User: What is the target, and where does the binder sit?

Reply: The target is a DUF3455 domain-containing protein from Pseudomonadota. The site spans several strands and their neighboring loops, with a mix of aromatic, polar and charged side chains. All structures and binding outcomes here are computer predictions, not measurements.

User: These are the sequences.

Target: MRIHPTTRFATAGLAVSAAALLAACGSMSGPAGMAFSQAGLPASIQVPAGNRVALETVGKGEILYECRDKAGMPGQVEWTFVGPEARLMDRAGKQVGRYYGPPATWESSDGSKLTATQLAVAPSGPTSLPYQLVKANPAMGTGAMTGVTYIQRVALQGGVAPTTMACTASGKGQRVTVPYQADYIFWKAA

Starting minibinder, 63 residues: MKLTKEQQEQLIQKLYPLVDYAVYQEYGSPIEFENPEKVYKKIADIRTKSYKAIREFVKEISK

The predicted pose of the binder on its target:
Amino acid sequence: MRIHPTTRFATAGLAVSAAALLAACGSMSGPAGMAFSQAGLPASIQVPAGNRVALETVGKGEILYECRDKAGMPGQVEWTFVGPEARLMDRAGKQVGRYYGPPATWESSDGSKLTATQLAVAPSGPTSLPYQLVKANPAMGTGAMTGVTYIQRVALQGGVAPTTMACTASGKGQRVTVPYQADYIFWKAA
Amino acid sequence: MKLTKEQQEQLIQKLYPLVDYAVYQEYGSPIEFENPEKVYKKIADIRTKSYKAIREFVKEISK
């Protein structure tokens, strides 16, 4: 079963709205106060002082799940998160990178890339992946990823394991993908 | 309040998925960590202990 149309509609609508806002901002000489703010996010996933936002992206893509043995519960199975495959778009809708794994990797279109260590997650809702804060490992290559200190995953839509297709013991090894969208906010030292 | 054994099991089966959800929301996917085997062990330990505690508590309050 596929439940992709609802997620795709929301994603398409957001992209159109973002483009319109950017055009209006350009006409108004870039008013202050439209900058991203983390103040409303759960405290556990906020980036420490001494950092500033360097790049805002919208990640759009899919999460791969595989039906595997449930950790800690021999004889039971569950949909297990395997990895992402997403395009990273800037606020104007231009693709500026990819997010993929395993291991979780953020790669800029300029070739610079990084992996990270997860610091925290926080609940975002029953149908979306959790908020996430990661500490960036040193980037490979010189470019947009160079000097990134933290990445936040916010503004989440979807990506949780399917609820309408069961992972059963007889179906162990079955794979499914689910659509998701999230903003990935890249930070650098202030 | 004294629950029948059937009611105890029904309650336990409603609580188990909440543990699974809470663990996922706290740790995320193990594949996102640098050492997924260590994360899987931690998840397994927490899940096992939580399930046991739920059963022990339900049994205790039903005496």
């Amino acid at each position: 079963m596929r439940i992709h149309p609802t997620t795709r509609f929301a994603t398409a609508g957001l992209a159109v709205s973002a483009a319109a806002l950017l055009a209006a901002c350009g006409s108004m000489s870039g008013p202050a106060g439209m900058a991203f703010s983390q103040a409303g996010l759960p405290a556990s996933i906020q980036v420490p002082a001494g950092n500033r936002v360097a790049l805002e992206t919208v990640g759009k893509g899919e999460i791969l799940y595989e039906c595997r043995d449930k950790a800690g519960m021999p004889g039971q199975v569950e949909w297990t998160f395997v990895g992402p495959e997403a395009r990273l778009m800037d606020r104007a809708g231009k693709q500026v990178g990819r997010y993929y794994g395993p291991p979780a990797t953020w790669e800029s279109s300029d070739g610079s890339k990084l992996t990270a260590t997860q610091l925290a997650v926080a609940p975002s809702g029953p149908t979306s992946l959790p908020y996430q804060l990661v500490k960036a490992n040193p980037a490979m290559g010189t470019g947009a990823m160079t000097g990134v200190t933290y990445i936040q995953r916010v503004a989440l839509q979807g990506g949780v394991a399917p609820t309408t297709m069961a992972c059963t013991a007889s179906g162990k090894g079955q794979r499914v993908t689910v659509p998701y969208q999230a903003d990935y906010i890249f930070w650098k030292a202030a | 309040m004294k629950l029948t054994k059937e009611q105890q099991e029904q309650l336990i089966q409603k609580l188990y998925p909440l543990v699974d959800y809470a663990v996922y929301q706290e740790y995320g996917s193990p594949i996102e960590f640098e050492n997924p085997e260590k994360v899987y062990k931690k998840i397994a330990d927490i899940r096992t202990k939580s399930y046991k505690a739920i059963r022990e508590f339900v049994k205790e309050i039903s005496k």

Each round is compared with the baseline, the best design so far. What does A44G do?

Reply: Binder A44, in helix 2, rests against target A71. With glycine, predicted binding is about the same. G44 only grazes target A71 and G72, and binder Y27 loses a backbone hydrogen bond to target Q118. The methyl group seems dispensable, and the starting design remains the baseline.

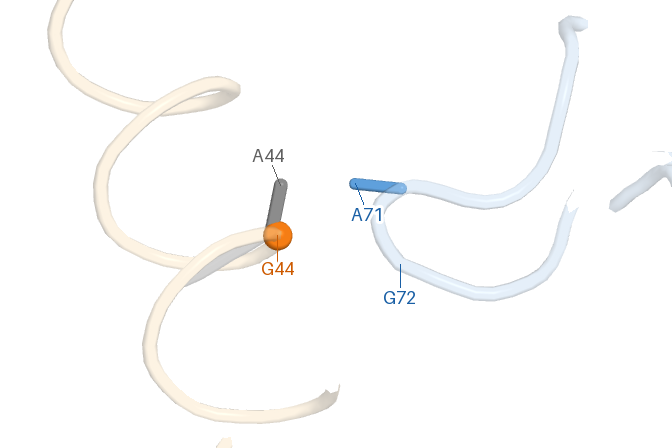
A44G near target A71 and G72, with the old binder laid onto the new pose, the old side chain gray, the new residue orange and target residues blue. In every panel, a dashed line is a polar contact in that particular model; the discussion ignores those that don't recur across predictions.

User: What about Y16M+E32Q?

Reply: In binder helix 1, Y16 has no steady target contact, while E32 touches target F81, hydrogen-bonds to Q132 and forms a salt bridge with R153. The modelled interaction gets stronger, and both changes enter the baseline. M16 just brushes target M73. Q32 settles against target F81, P84, G101, P102 and A104, with a hydrogen bond to Y99 and a backbone-to-backbone one to A104. Binder F33 also gains target A116 and T117, and binder Y40 gains T80. A neutral amide probably suits this largely nonpolar patch better than an acid, though neither change is isolated.

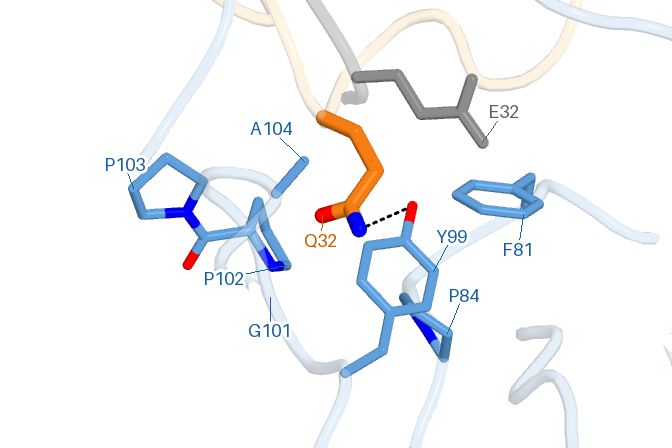
E32Q among target F81, P84, Y99, P102 and A104.

User: How does F33M+A44Y fare?

Reply: Binder F33 nestles among target A104, W106, A116, T117, Q118, Q132 and V134, while binder A44 meets A71. This pair is predicted to bind worse and is dropped. No reliable pose emerges, so a poorly filled pocket or crowding by tyrosine are only guesses.

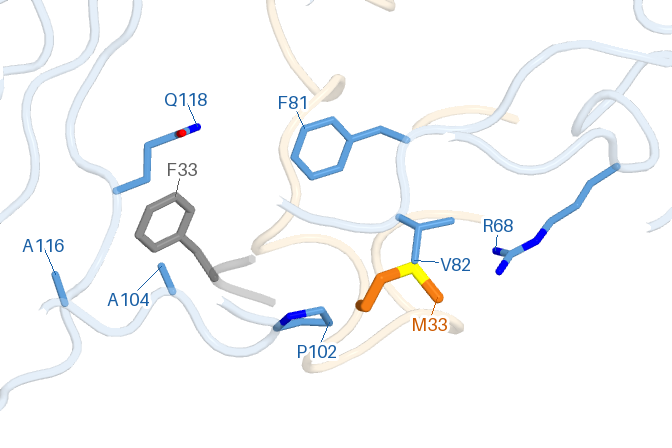
F33M laid onto the earlier design's pose, near target F81, A104, A116 and Q118.

User: And D20Y+A44E?

Reply: Binder D20 forms a salt bridge with target K70, and binder A44 lies against neighboring A71. Predicted binding is far worse, so the baseline stays. The variant cannot be placed with confidence. Losing the salt bridge could hurt, as could bringing an acid near target E78.

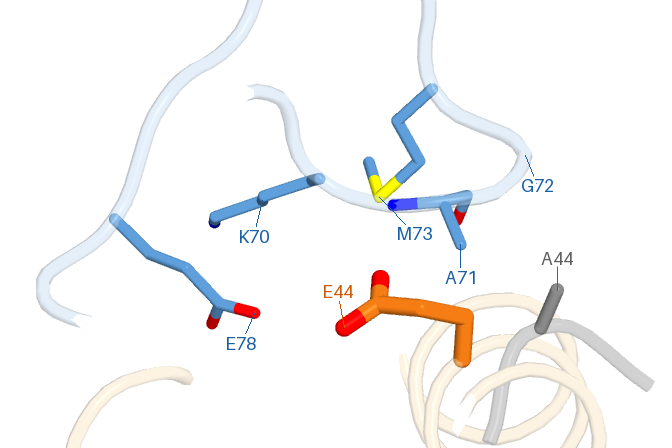
A44E beside target K70, A71, M73 and E78.

User: What happens with Q32D+Y40W?

Reply: Binder Q32 lies in the patch around target F81 and P102, bonding to Y99 and A104, and binder Y40 touches target T80. The modelled interaction gets weaker, and neither change is kept. W40 still touches T80. D32 hydrogen-bonds to target Y99 and Q132 and pairs with R153, but gives up the packing and the A104 backbone bond. That echoes the original glutamate, suggesting the salt bridge is a poor trade, although tryptophan may contribute.

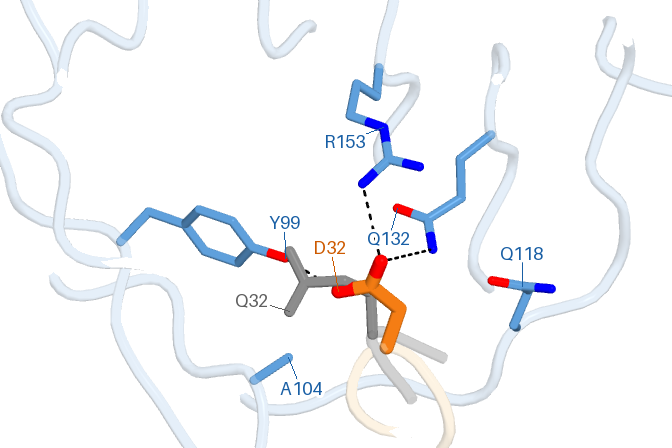
Q32D with target Y99, A104, Q132 and R153, the old binder laid onto the new pose.

User: What does P30L do?

Reply: Binder P30, in helix 1, makes no lasting target contact. With leucine the design is predicted to bind far better and becomes the baseline. L30 leans on target Q118, and nearby contacts rearrange. Binder Q25 trades target P123 for a hydrogen bond to the S128 backbone, and binder Q32 swaps its bond to Y99 for one to the V82 backbone. Proline restricts the backbone and lacks an amide hydrogen, so removing it may matter more than the new contact.

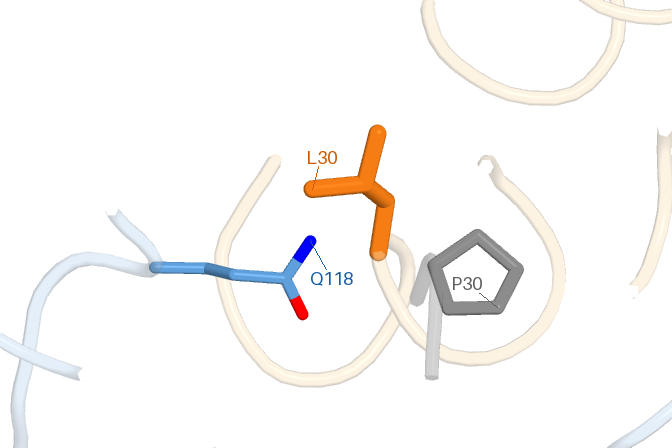
P30L beside target Q118.

User: How about I31K+R47K?

Reply: Binder I31 covers target F81 and V82. Binder R47 lies along target M73 and the like-charged K70, hydrogen-bonds to the A71 backbone and forms a salt bridge with E78. The prediction is worse binding, so the pair is discarded. K31 bonds to the F81 backbone but brings positive charge near target R68. K47 keeps the salt bridge and touches A71, losing the backbone bond and M73. Repulsion and lost packing are both plausible causes.

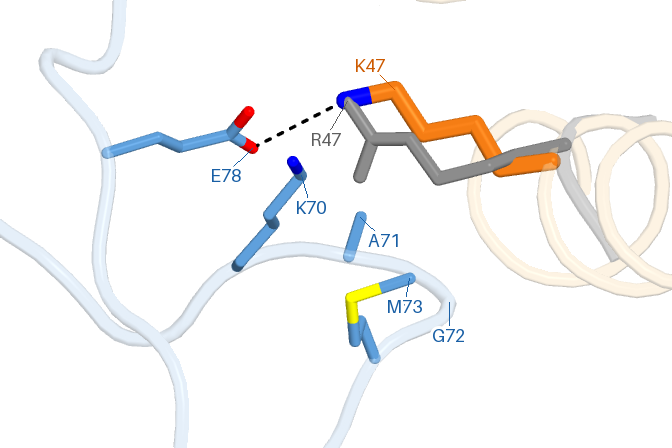
R47K with target K70, A71, M73 and E78.

User: And R47N alone?

Reply: This replaces the same arginine, which contacts target K70, A71, M73 and E78. The modelled interaction holds about level, and the baseline keeps arginine. N47 retains the A71 backbone bond and M73 contact without the E78 salt bridge, which therefore looks dispensable. Binder L30 also loses target Q118, hinting that leucine's benefit goes beyond that contact.

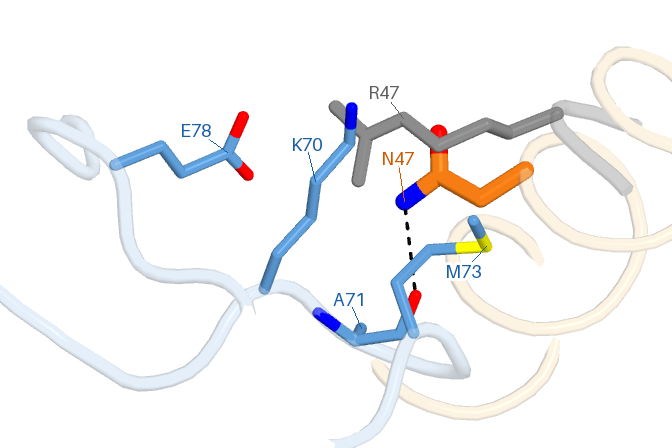
R47N with target K70, A71, M73 and E78.

User: What comes of Y24R+S29G?

Reply: Binder Y24 touches and hydrogen-bonds to target E78, while binder S29 touches F81 and bonds to Q118. The pair is predicted to bind better and is carried forward. Yet R24 only skims target E78, W79 and A161, and G29 hardly reaches F81. Binder Q32 switches its hydrogen bond from target V82 back to Y99. These contacts do not readily explain the gain, and neither change can be credited alone.

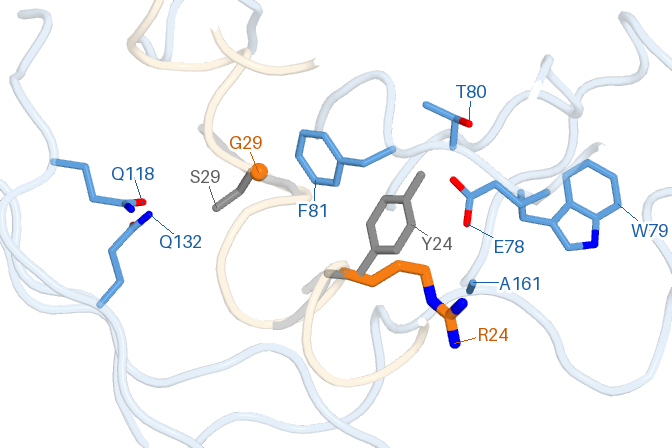
Y24R+S29G near target E78, W79, F81, Q118 and A161.

User: What does A44S do?

Reply: Binder A44 still sits against target A71. Predicted binding hardly moves, and alanine stays. Serine keeps that contact, probably because it is similarly small.

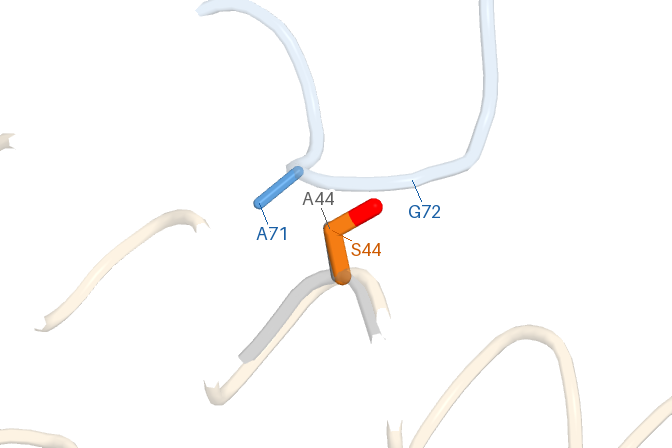
A44S beside target A71 and G72.

User: And Y40H?

Reply: Binder Y40, in helix 2, hydrogen-bonds to target R68 and rests on T80. The modelled interaction is essentially unchanged, as is the baseline. H40 touches target A71 instead, and binder L30 loses target Q118. Tyrosine's contacts appear replaceable.

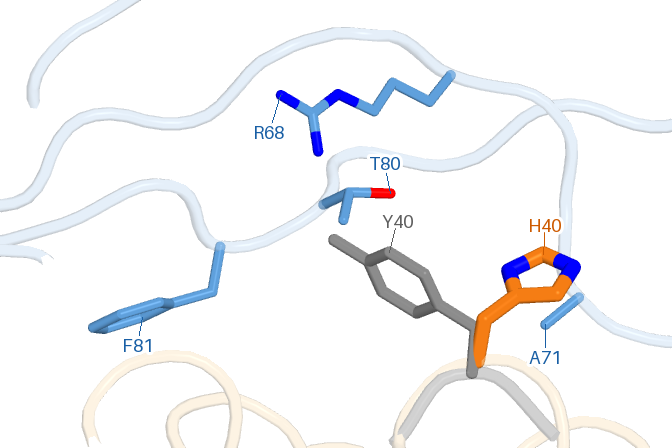
Y40H with target R68, A71, T80 and F81.

User: How does Q25A+R47K turn out?

Reply: Binder Q25 hydrogen-bonds to the backbone of target S128, and binder R47 engages K70, A71, M73 and E78. Together the changes weaken the modelled interaction and are set aside. A25 loses the bond and scarcely reaches target V121 and P130. K47 again keeps E78 while losing the A71 backbone bond and M73. Asparagine preserves those contacts, so their loss may matter, but lysine's effect is not isolated.

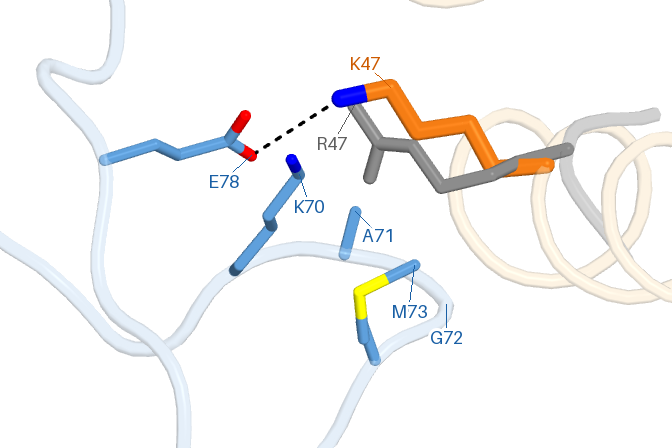
R47K near target K70, A71, G72, M73 and E78.

User: What about Q32F+Y40I?

Reply: Binder Q32 occupies the patch around target F81, Y99, P102 and A104, and binder Y40 contacts R68 and T80. This variant is predicted to bind worse, leaving the baseline in place. F32 keeps the A104 backbone bond and spreads onto target G83 and Y100, but has no hydrogen bond to Y99. I40 only grazes target A71. Binder I31 loses target V82, and binder F33 loses T117, so the large ring may displace its neighbors, though isoleucine could share the blame.

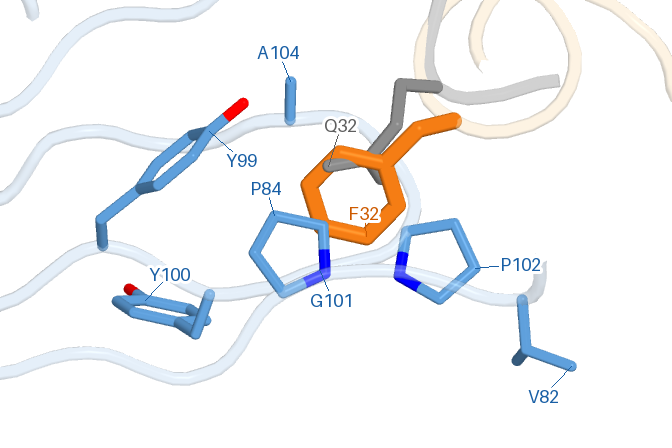
Q32F among target P84, Y99, Y100, P102 and A104.

User: What happens with I31M+A44L?

Reply: Binder I31 lies on target F81 and V82, and binder A44 on A71. The modelled interaction gets weaker, so neither is adopted. L44 still meets A71, but M31 leaves F81 and V82 for glancing contact with target R68 and P102. Binder Q32 loses target P84 and Y99 while gaining a bond to the V82 backbone. Branched isoleucine may fit this strand better than flexible methionine, or leucine's bulk may shift the binder.

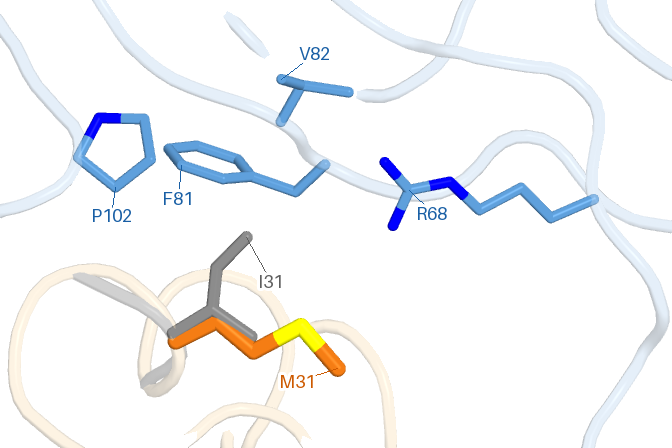
I31M with target R68, F81, V82 and P102.

User: And Y21E?

Reply: Binder Y21 rests on target P126 and hydrogen-bonds to the backbone of G125 and P126. Predicted binding stays much the same, and tyrosine remains. E21 barely reaches P126, suggesting that these loop contacts add little.

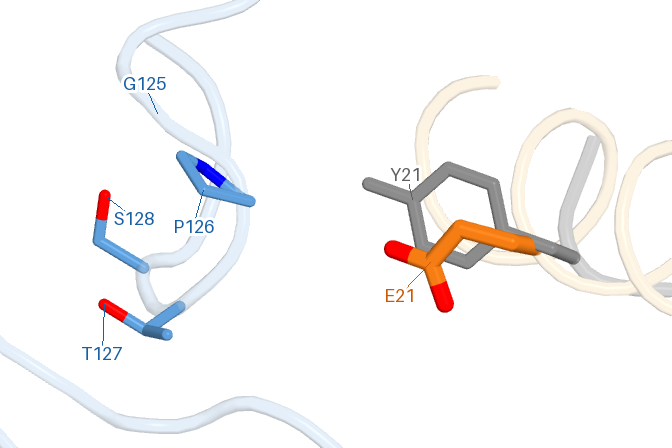
Y21E beside target G125, P126, T127 and S128.

User: What does Y40Q do?

Reply: It removes the binder tyrosine that contacts target R68 and T80. There is no appreciable shift in predicted binding, so the baseline stands. Q40 only brushes target A71, which supports the idea that this position needs no ring.

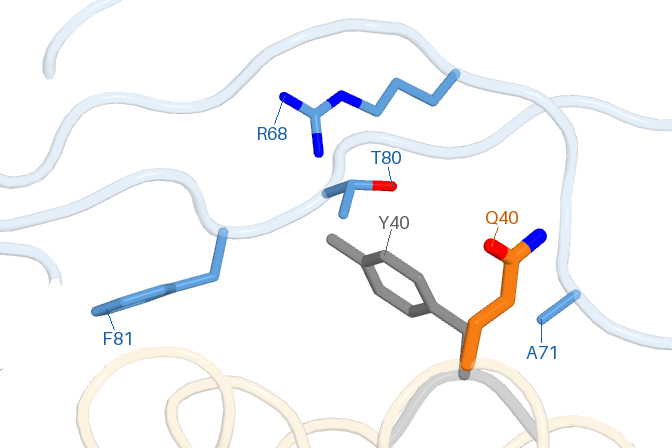
Y40Q with target R68, A71, T80 and F81.

User: How about Q25K+F33S?

Reply: Binder Q25 bonds to the target S128 backbone, and binder F33 fills the pocket around W106, A116 and V134. The modelled interaction gets far weaker, and the pair is dropped. There is no trustworthy pose to inspect. Small, polar serine probably leaves the pocket unfilled, although lysine may add to the loss.

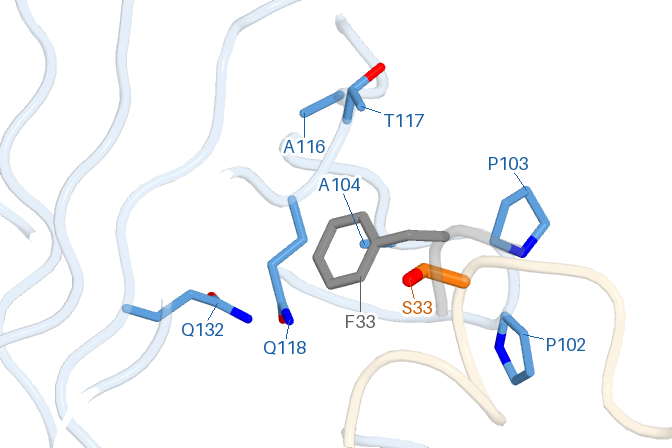
F33S laid onto the earlier design's pose, near target A104, A116, T117, Q118 and Q132.

User: And Q32V?

Reply: Binder Q32 touches target F81, P84, G101, P102 and A104 and hydrogen-bonds to Y99 and the A104 backbone. Valine is predicted to bind about as well, and glutamine stays. V32 keeps only the P102 and A104 contacts, including the backbone bond. An uncharged residue of moderate size may thus matter more than the amide itself.

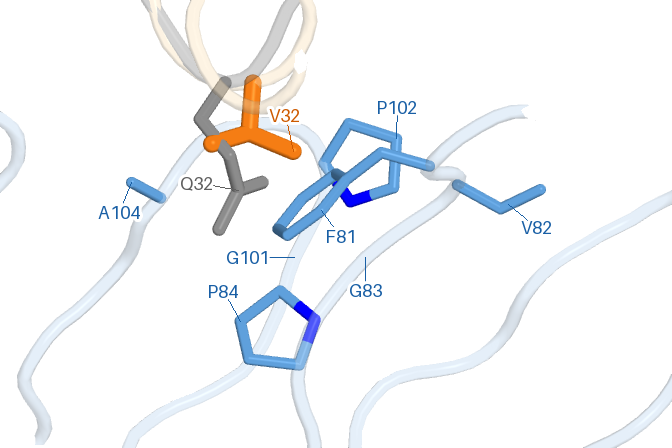
Q32V among target F81, P84, G101, P102 and A104.

User: Which design comes out best, and what does this target want?

Reply: The best carries Y16M+Y24R+S29G+P30L+E32Q. It is predicted to bind far better than the start, with a confidently modelled interface.

Final sequence: MKLTKEQQEQLIQKLMPLVDYAVRQEYGGLIQFENPEKVYKKIADIRTKSYKAIREFVKEISK

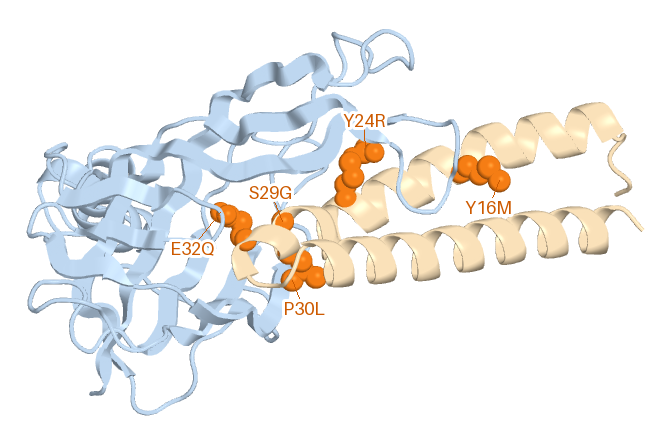
The whole final complex, with the target pale blue, the binder pale orange and side chains that differ from the start as orange spheres.

The predictions favor an interface centered on binder positions 30 to 33. Leucine in place of proline at 30 is the one gain traced to a single change. Isoleucine at 31 covers target F81 and V82. Position 32 suits glutamine or valine, with its backbone bonded to target A104. Phenylalanine at 33 fills the pocket by target W106 and V134. Nearby, R24 and G29 are favored as a pair, for unclear reasons.

Along the target loop from K70 to M73, the predictions favor keeping binder D20, a small residue at 44, and arginine or asparagine at 47 to reach the target's A71 backbone and M73. Binder positions 21 and 40 tolerate the polar replacements tried alone.

They argue against replacing binder I31 or F33, and against an acid or large ring at 32, larger residues at 44 and lysine at 47. Each of those warnings rests on paired changes, so the individual causes remain uncertain.